Scientist: How does a minibinder grip an exposed strand that mixes backbone hydrogen-bonding groups with greasy and charged side chains? That is the problem on this sporulation protein from Bacillales.

Target: MILRKSMALLGIGSARIDLILQKEAHRPGEVVYGYFSINGGSIEQKLKRIDCNLVLTDKAAGIEKVIDTKIILTSKLVNSEELYTLPFTFRIPASIGASTDEISYRFQTKLHFNEGVTSQDQDIIQIL

Starting binder: QLSNKQVKKILKYLAKFYGFDYKKYQSANYTVEEKGDELIIIAIVPNPDVEPEPEPEPENLITVTQTVVQLSPEFKKFLEKVKKEQ

Predicted starting complex, target first:
Amino acid sequence: MILRKSMALLGIGSARIDLILQKEAHRPGEVVYGYFSINGGSIEQKLKRIDCNLVLTDKAAGIEKVIDTKIILTSKLVNSEELYTLPFTFRIPASIGASTDEISYRFQTKLHFNEGVTSQDQDIIQIL
Amino acid sequence: QLSNKQVKKILKYLAKFYGFDYKKYQSANYTVEEKGDELIIIAIVPNPDVEPEPEPEPENLITVTQTVVQLSPEFKKFLEKVKKEQ
Repeated sequence: MILRKSMALLGIGSARIDLILQKEAHRPGEVVYGYFSINGGSIEQKLKRIDCNLVLTDKAAGIEKVIDTKIILTSKLVNSEELYTLPFTFRIPASIGASTDEISYRFQTKLHFNEGVTSQDQDIIQIL
Repeated sequence: QLSNKQVKKILKYLAKFYGFDYKKYQSANYTVEEKGDELIIIAIVPNPDVEPEPEPEPENLITVTQTVVQLSPEFKKFLEKVKKEQ
């Protein structure tokens, strides 16, 4: 118990998050639908915040930038090994450019707990 | 419906209890909407370190942040208190 709490405070054995999307490809201005799947870790933890960033990577220019962000503030207690789900929606900006060999997009999801411990997930999407 | 003063109180509450950095939104245009068991905050944040230019800039000048707050009973009580203040 004490070792697991110490490891969880360092992010070891903490709850994990995965973003599950209804489809992988979207058009500009479209609403993305899906859900977050949160799997409890070795101890119970109080979920405080989920950050979901839409991130552009321009491989030719070596640039990575956040296009838009959705933040979910909550006070859910996630029990050890619990499966917890949250509905997810996100509007793709109408001005977004299509994915190419050089331009890619992903959702970067960060899960924050009371002690500031984070868990992350990355999900590539295609913009048509 | 909510005044700027009321919105500031809500943002300070979120900073204290949810670690939400409301200072990024002090000079932004934002809306606050209560929808069912959620509070939805939309902020449009200009880039604070960019000098104003006479011509329109590319999409990098504006970032849209949507914050969804799942309302706890405690937060609902706080919101009711804020709504009643003059």

Colleague: The binder lays its third strand alongside target residues Thr69 to Leu73, with its first helix against Leu73. All structures and outcomes here are computed, not measured.

Scientist: Round one gives the binder Tyr18Gln, Val64Leu and Val68Trp. What happens?

Colleague: Predicted affinity falls sharply. Tyr18 rests on target Leu73 and Thr74, and both valines pair with the target backbone. The variant has no reliable pose, so blame is hard to assign.

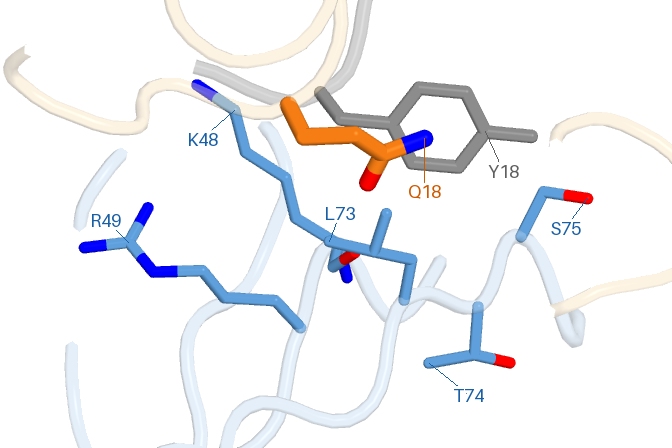
Tyr18Gln near target Leu73 and Thr74, with the old side chain gray, the new orange and target residues blue. These views use one predicted model apiece and draw its polar contacts as dashes; a bond that most other predictions lack is treated as absent in the text.

Scientist: And Leu14Trp, Tyr18Trp and Gly19Ala?

Colleague: They are computed to be strongly unfavorable. Leu14 and Tyr18 cover target Leu73, while Gly19's backbone bonds to target Arg49. Larger residues may crowd this corner, though their placement is uncertain.

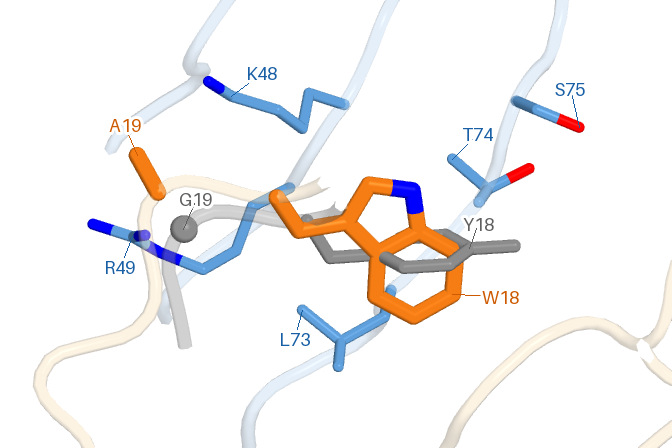
Tyr18Trp and Gly19Ala overlaid on the earlier pose, near target Arg49 and Leu73.

Scientist: What about Val64Pro with Gln70Gly?

Colleague: Predicted binding is far weaker, with no dependable pose. Val64 and Gln70 pair with the backbone of target Thr69 and Leu73 respectively. Proline lacks an amide hydrogen and glycine is flexible, so either could fray the pairing.

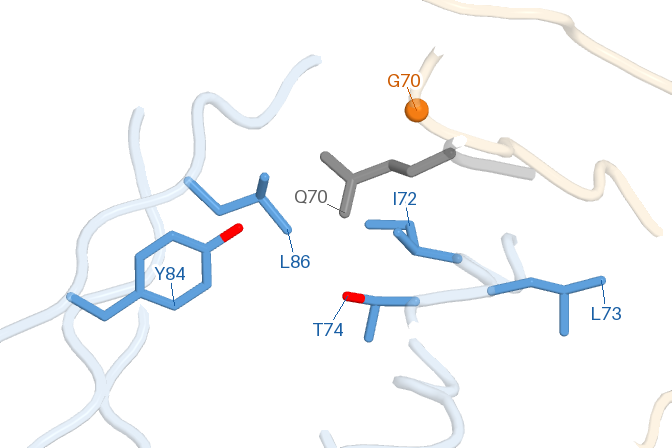
Gln70Gly beside target Ile72 and Thr74.

Scientist: Phe17Asn, Val64Ile and Gln70His?

Colleague: Predicted affinity is essentially unchanged, so the incumbent stays. Position 17 still grazes target Lys48. His70 keeps glutamine's contacts and adds target Leu86, perhaps offsetting hydrogen bonds lost to target Asp68 and Lys65.

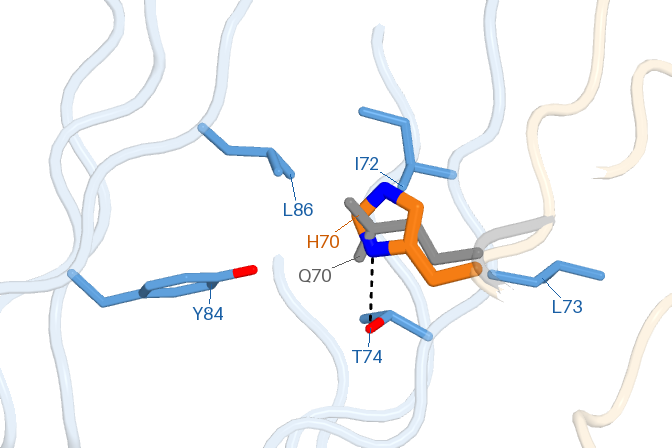
Gln70His beside target Ile72, Thr74 and Leu86.

Scientist: How do Val64Thr and Val68Leu fare?

Colleague: They are computed to be unfavorable. The valines pair with target Thr69, Ile71 and Leu73, whereas the variant's contacts are unresolved. Leucine's weaker preference for strands may contribute.

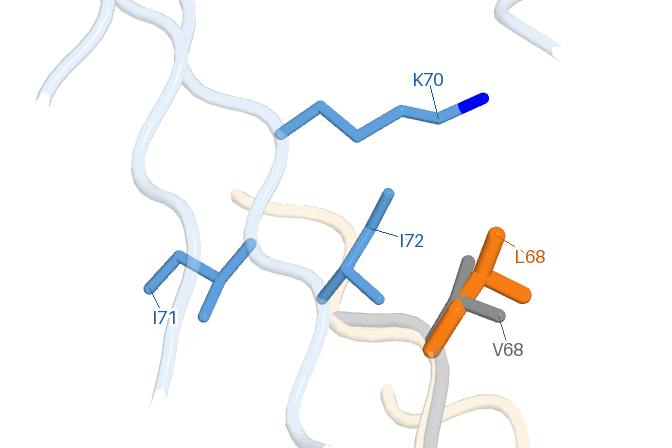
Val68Leu near target Lys70, Ile71 and Ile72.

Scientist: Suppose Val64Pro and Gln70Gly come with Val69Ile?

Colleague: Predicted affinity again falls steeply, and no clear pose emerges. Val69 leans on target Leu73, and enlarging it does not rescue the other mutations.

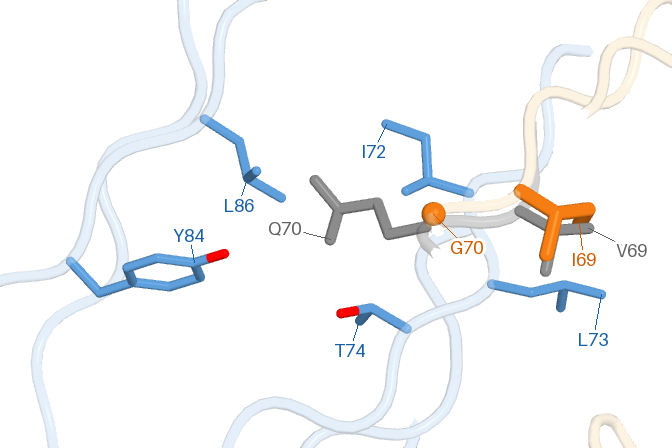
Gln70Gly and Val69Ile overlaid on the earlier pose, near target Leu73 and Thr74.

Scientist: Round seven brings Phe17Tyr, Phe20Arg and Gln70Ser.

Colleague: That variant is predicted to bind much more weakly and cannot be placed reliably. Arginine may suit Phe20's greasy spot on target Ile71 and Leu73 poorly, and serine may miss Gln70's packing against target Ile72 and Thr74.

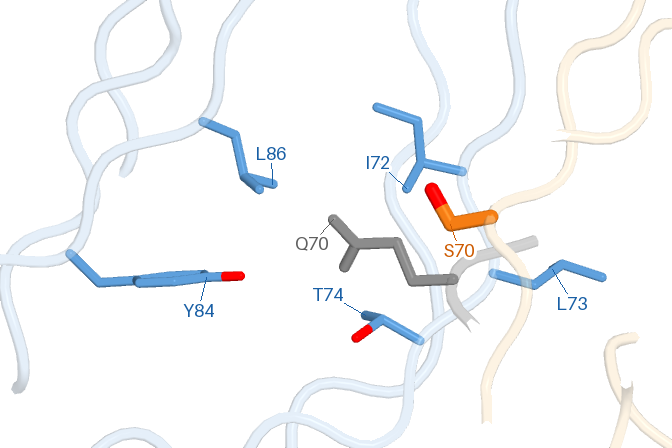
Gln70Ser beside target Ile72 and Thr74.

Scientist: Gln66Asn and Gln70Val?

Colleague: Predicted affinity falls. Both glutamines pair with the target backbone, and Gln70 also bonds to target Thr74. Without a trustworthy new pose, asparagine's poor strand preference and valine's nonpolar side chain are only suspects.

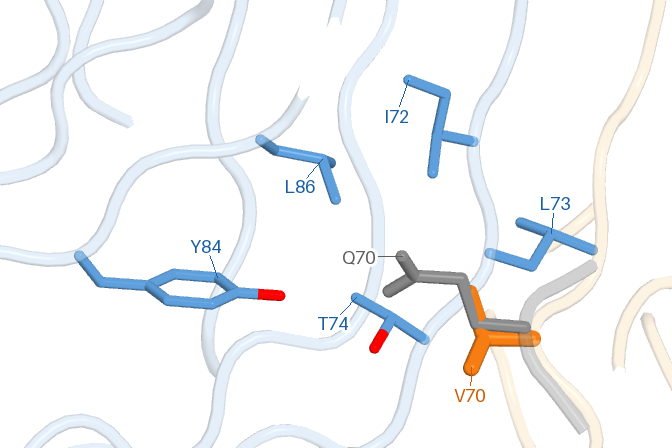
Gln70Val beside target Ile72 and Thr74.

Scientist: What of Gln66Glu with Val69Ala?

Colleague: The pair is computed to be unfavorable. Gln66 pairs with target Thr69 and Ile71, and Val69 covers target Leu73. Alanine would offer less cover, but the new arrangement is uncertain.

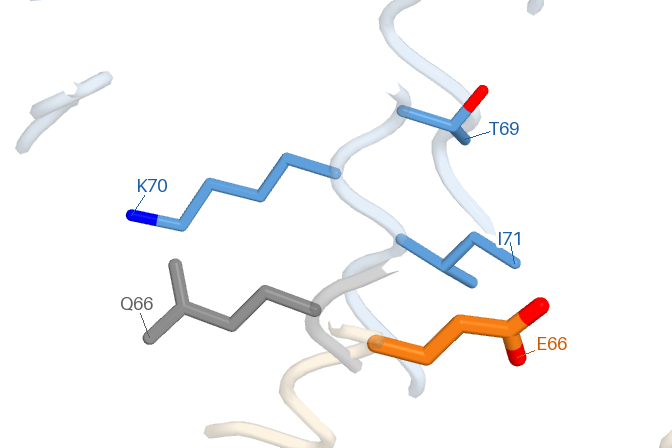
Gln66Glu overlaid on the earlier pose, near target Thr69, Lys70 and Ile71.

Scientist: And Leu14His with Tyr18Arg in the helix?

Colleague: The binder is predicted to bind more weakly. The pose shifts, and both residues leave target Leu73 for Ser75, which His14 only brushes. Arg18 hydrogen-bonds there but approaches target Lys46. Lost packing and charge repulsion plausibly outweigh the new contacts.

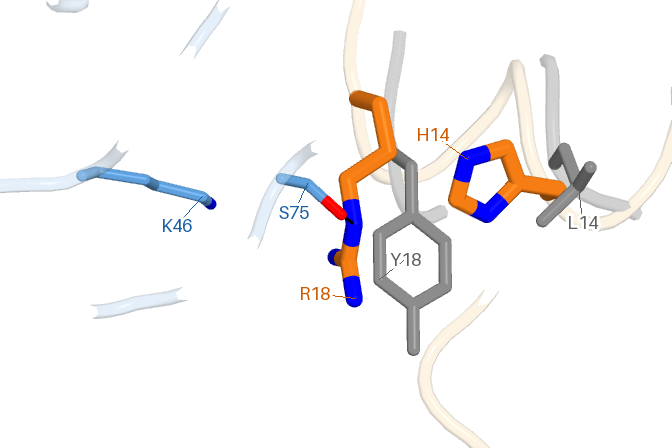
Tyr18Arg and Leu14His near target Lys46 and Ser75, with the old binder overlaid on the new pose.

Scientist: Leu11Ile, Asp49Glu and Gln70Asp?

Colleague: Predicted affinity rises sharply, making this the incumbent. Position 11 still has no steady contact. Position 49, previously unengaged, forms a salt bridge with target Lys110, despite nearby target Asp51. Asp70 gives up glutamine's contacts and merely skims target Tyr84.

The strand pairing also slips by one residue: binder Thr63, Thr65 and Thr67 take over the backbone bonds of Val64, Gln66 and Val68. Binder Tyr18, Tyr25 and Ile62 gain packing on target Lys48, Ile71 and Ile67 respectively. This new register may explain the gain, but no mutation is isolated.

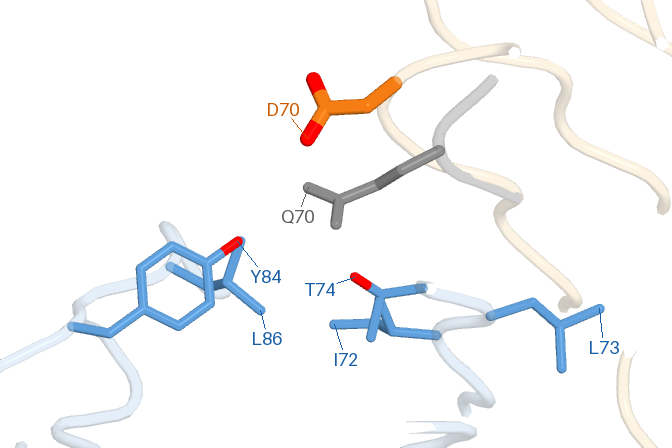
Gln70Asp with target Ile72, Thr74 and Tyr84.

Scientist: From that incumbent, what do Glu49Tyr, Thr63His and Thr65Glu do?

Colleague: They are computed to be highly unfavorable. Tyr49 trades the salt bridge for packing on target Val66, and binder Val64 loses target Ile71. Those losses may dominate, although positions 63 and 65 keep their backbone pairing and Glu65 gains a salt bridge to target Lys70.

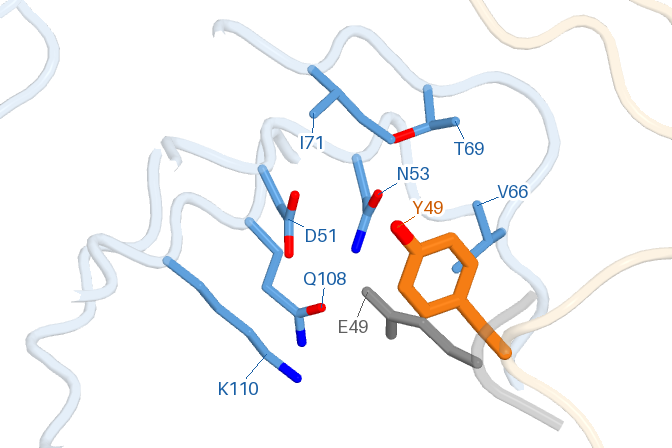
Glu49Tyr with target Asp51, Val66 and Lys110.

Scientist: Gln66Ile and Thr67Ile?

Colleague: This design is predicted to bind more tightly and becomes the incumbent. Position 66 extends its packing from target Ile71 to Leu73 as well, while position 67 keeps its backbone bonds and adds packing against target Lys70. Isoleucine favors strands and offers nonpolar surface, which probably suits these neighbors, including lysine's hydrocarbon stem.

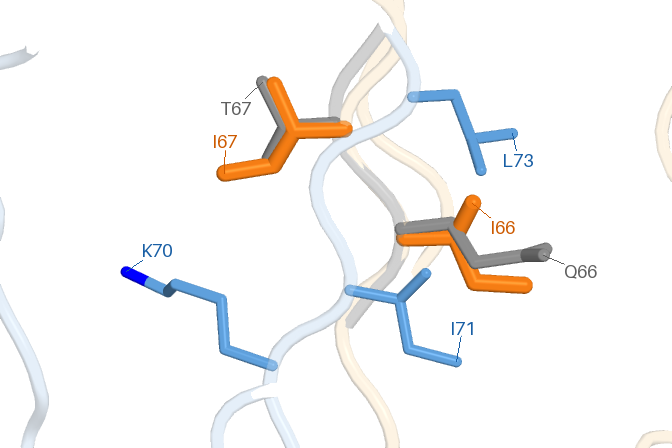
Thr67Ile and Gln66Ile beside target Lys70, Ile71 and Leu73.

Scientist: What follows from adding Val64Ile and Val69Glu?

Colleague: Predicted affinity falls. Ile64 still touches target Thr69 but loses Ile71. Glu69 keeps its backbone pairing and hydrogen-bonds to target Thr74, yet drops valine's packing on target Ile72 and Thr74. Binder Val68 also leaves target Leu73, so thinner nonpolar contact is a likely cause.

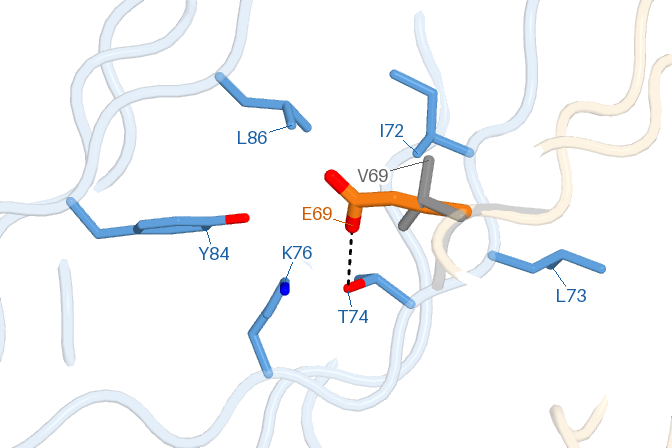
Val69Glu beside target Ile72, Leu73 and Thr74.

Scientist: Phe17Gln, Ile42Ala and Thr63Asn?

Colleague: Together they are computed to be unfavorable. Position 17 stays marginal, and 42 makes no steady target contact. Asn63 loses threonine's backbone bonds to target Asp68 and Thr69, which pass to binder Val64 as the pose shifts. Disturbed pairing may be responsible, though Ala42 could also loosen the binder's fold.

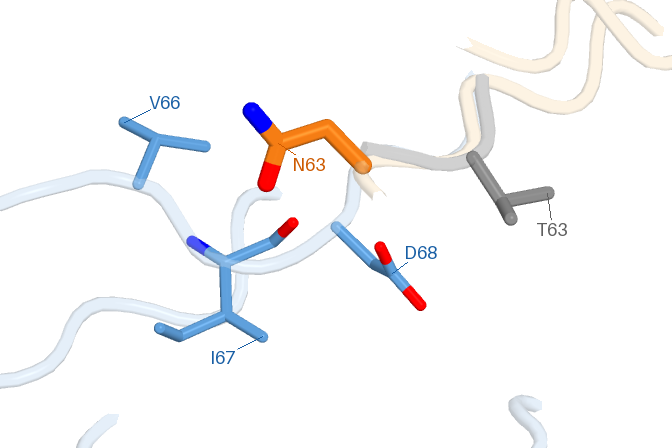
Thr63Asn near target Val66, Ile67 and Asp68.

Scientist: And Gln6Lys, Phe17Lys and Glu57Asp?

Colleague: Predicted affinity holds about level, and the incumbent stays. That fits their peripheral locations: before and after, positions 6 and 57 lack steady target contacts, and 17 only grazes target Lys48 and Ser75.

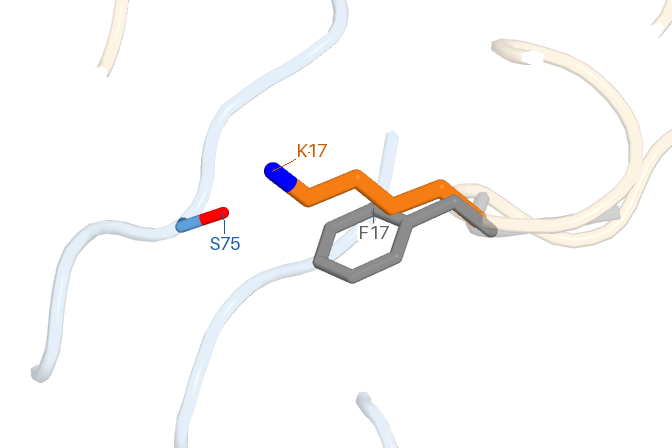
Phe17Lys near target Ser75.

Scientist: Which design is best overall?

Colleague: The one from round thirteen, carrying Leu11Ile, Asp49Glu, Gln66Ile, Thr67Ile and Gln70Asp. It is predicted to bind far more tightly than the start, with a confidently modelled interface.

Final binder: QLSNKQVKKIIKYLAKFYGFDYKKYQSANYTVEEKGDELIIIAIVPNPEVEPEPEPEPENLITVTIIVVDLSPEFKKFLEKVKKEQ

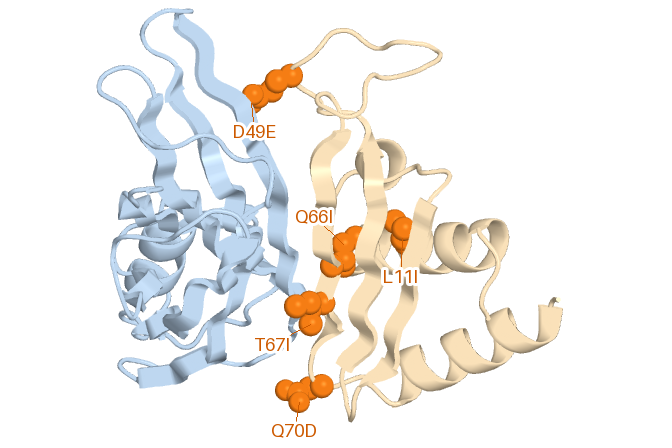
The whole final complex, with the target pale blue, the binder pale orange and side chains differing from the start as orange spheres.

Scientist: So what does this target want from a binder?

Colleague: The predictions favor a strand of beta-branched residues. Binder Thr63, Thr65, Ile67 and Val69 pair with the backbone of target Thr69, Ile71 and Leu73. Between them, nonpolar Val64, Ile66 and Val68 cover the target's Ile71 and Leu73 patch, joined by binder Leu14 and the aromatic Tyr18, Phe20 and Tyr25.

Glutamate at binder position 49 belongs to the favored combination, though its partner varies: in the final model it lies against target Lys65 and bonds to the backbone of target Val66. Binder position 17 appears tolerant.

Because mutations come in groups, the cautions are inferences. The predictions argue against proline in the pairing strand, extra bulk around the helix end, and polar or charged replacements for the residues covering target Ile71, Ile72 and Leu73, even when these offer a new hydrogen bond.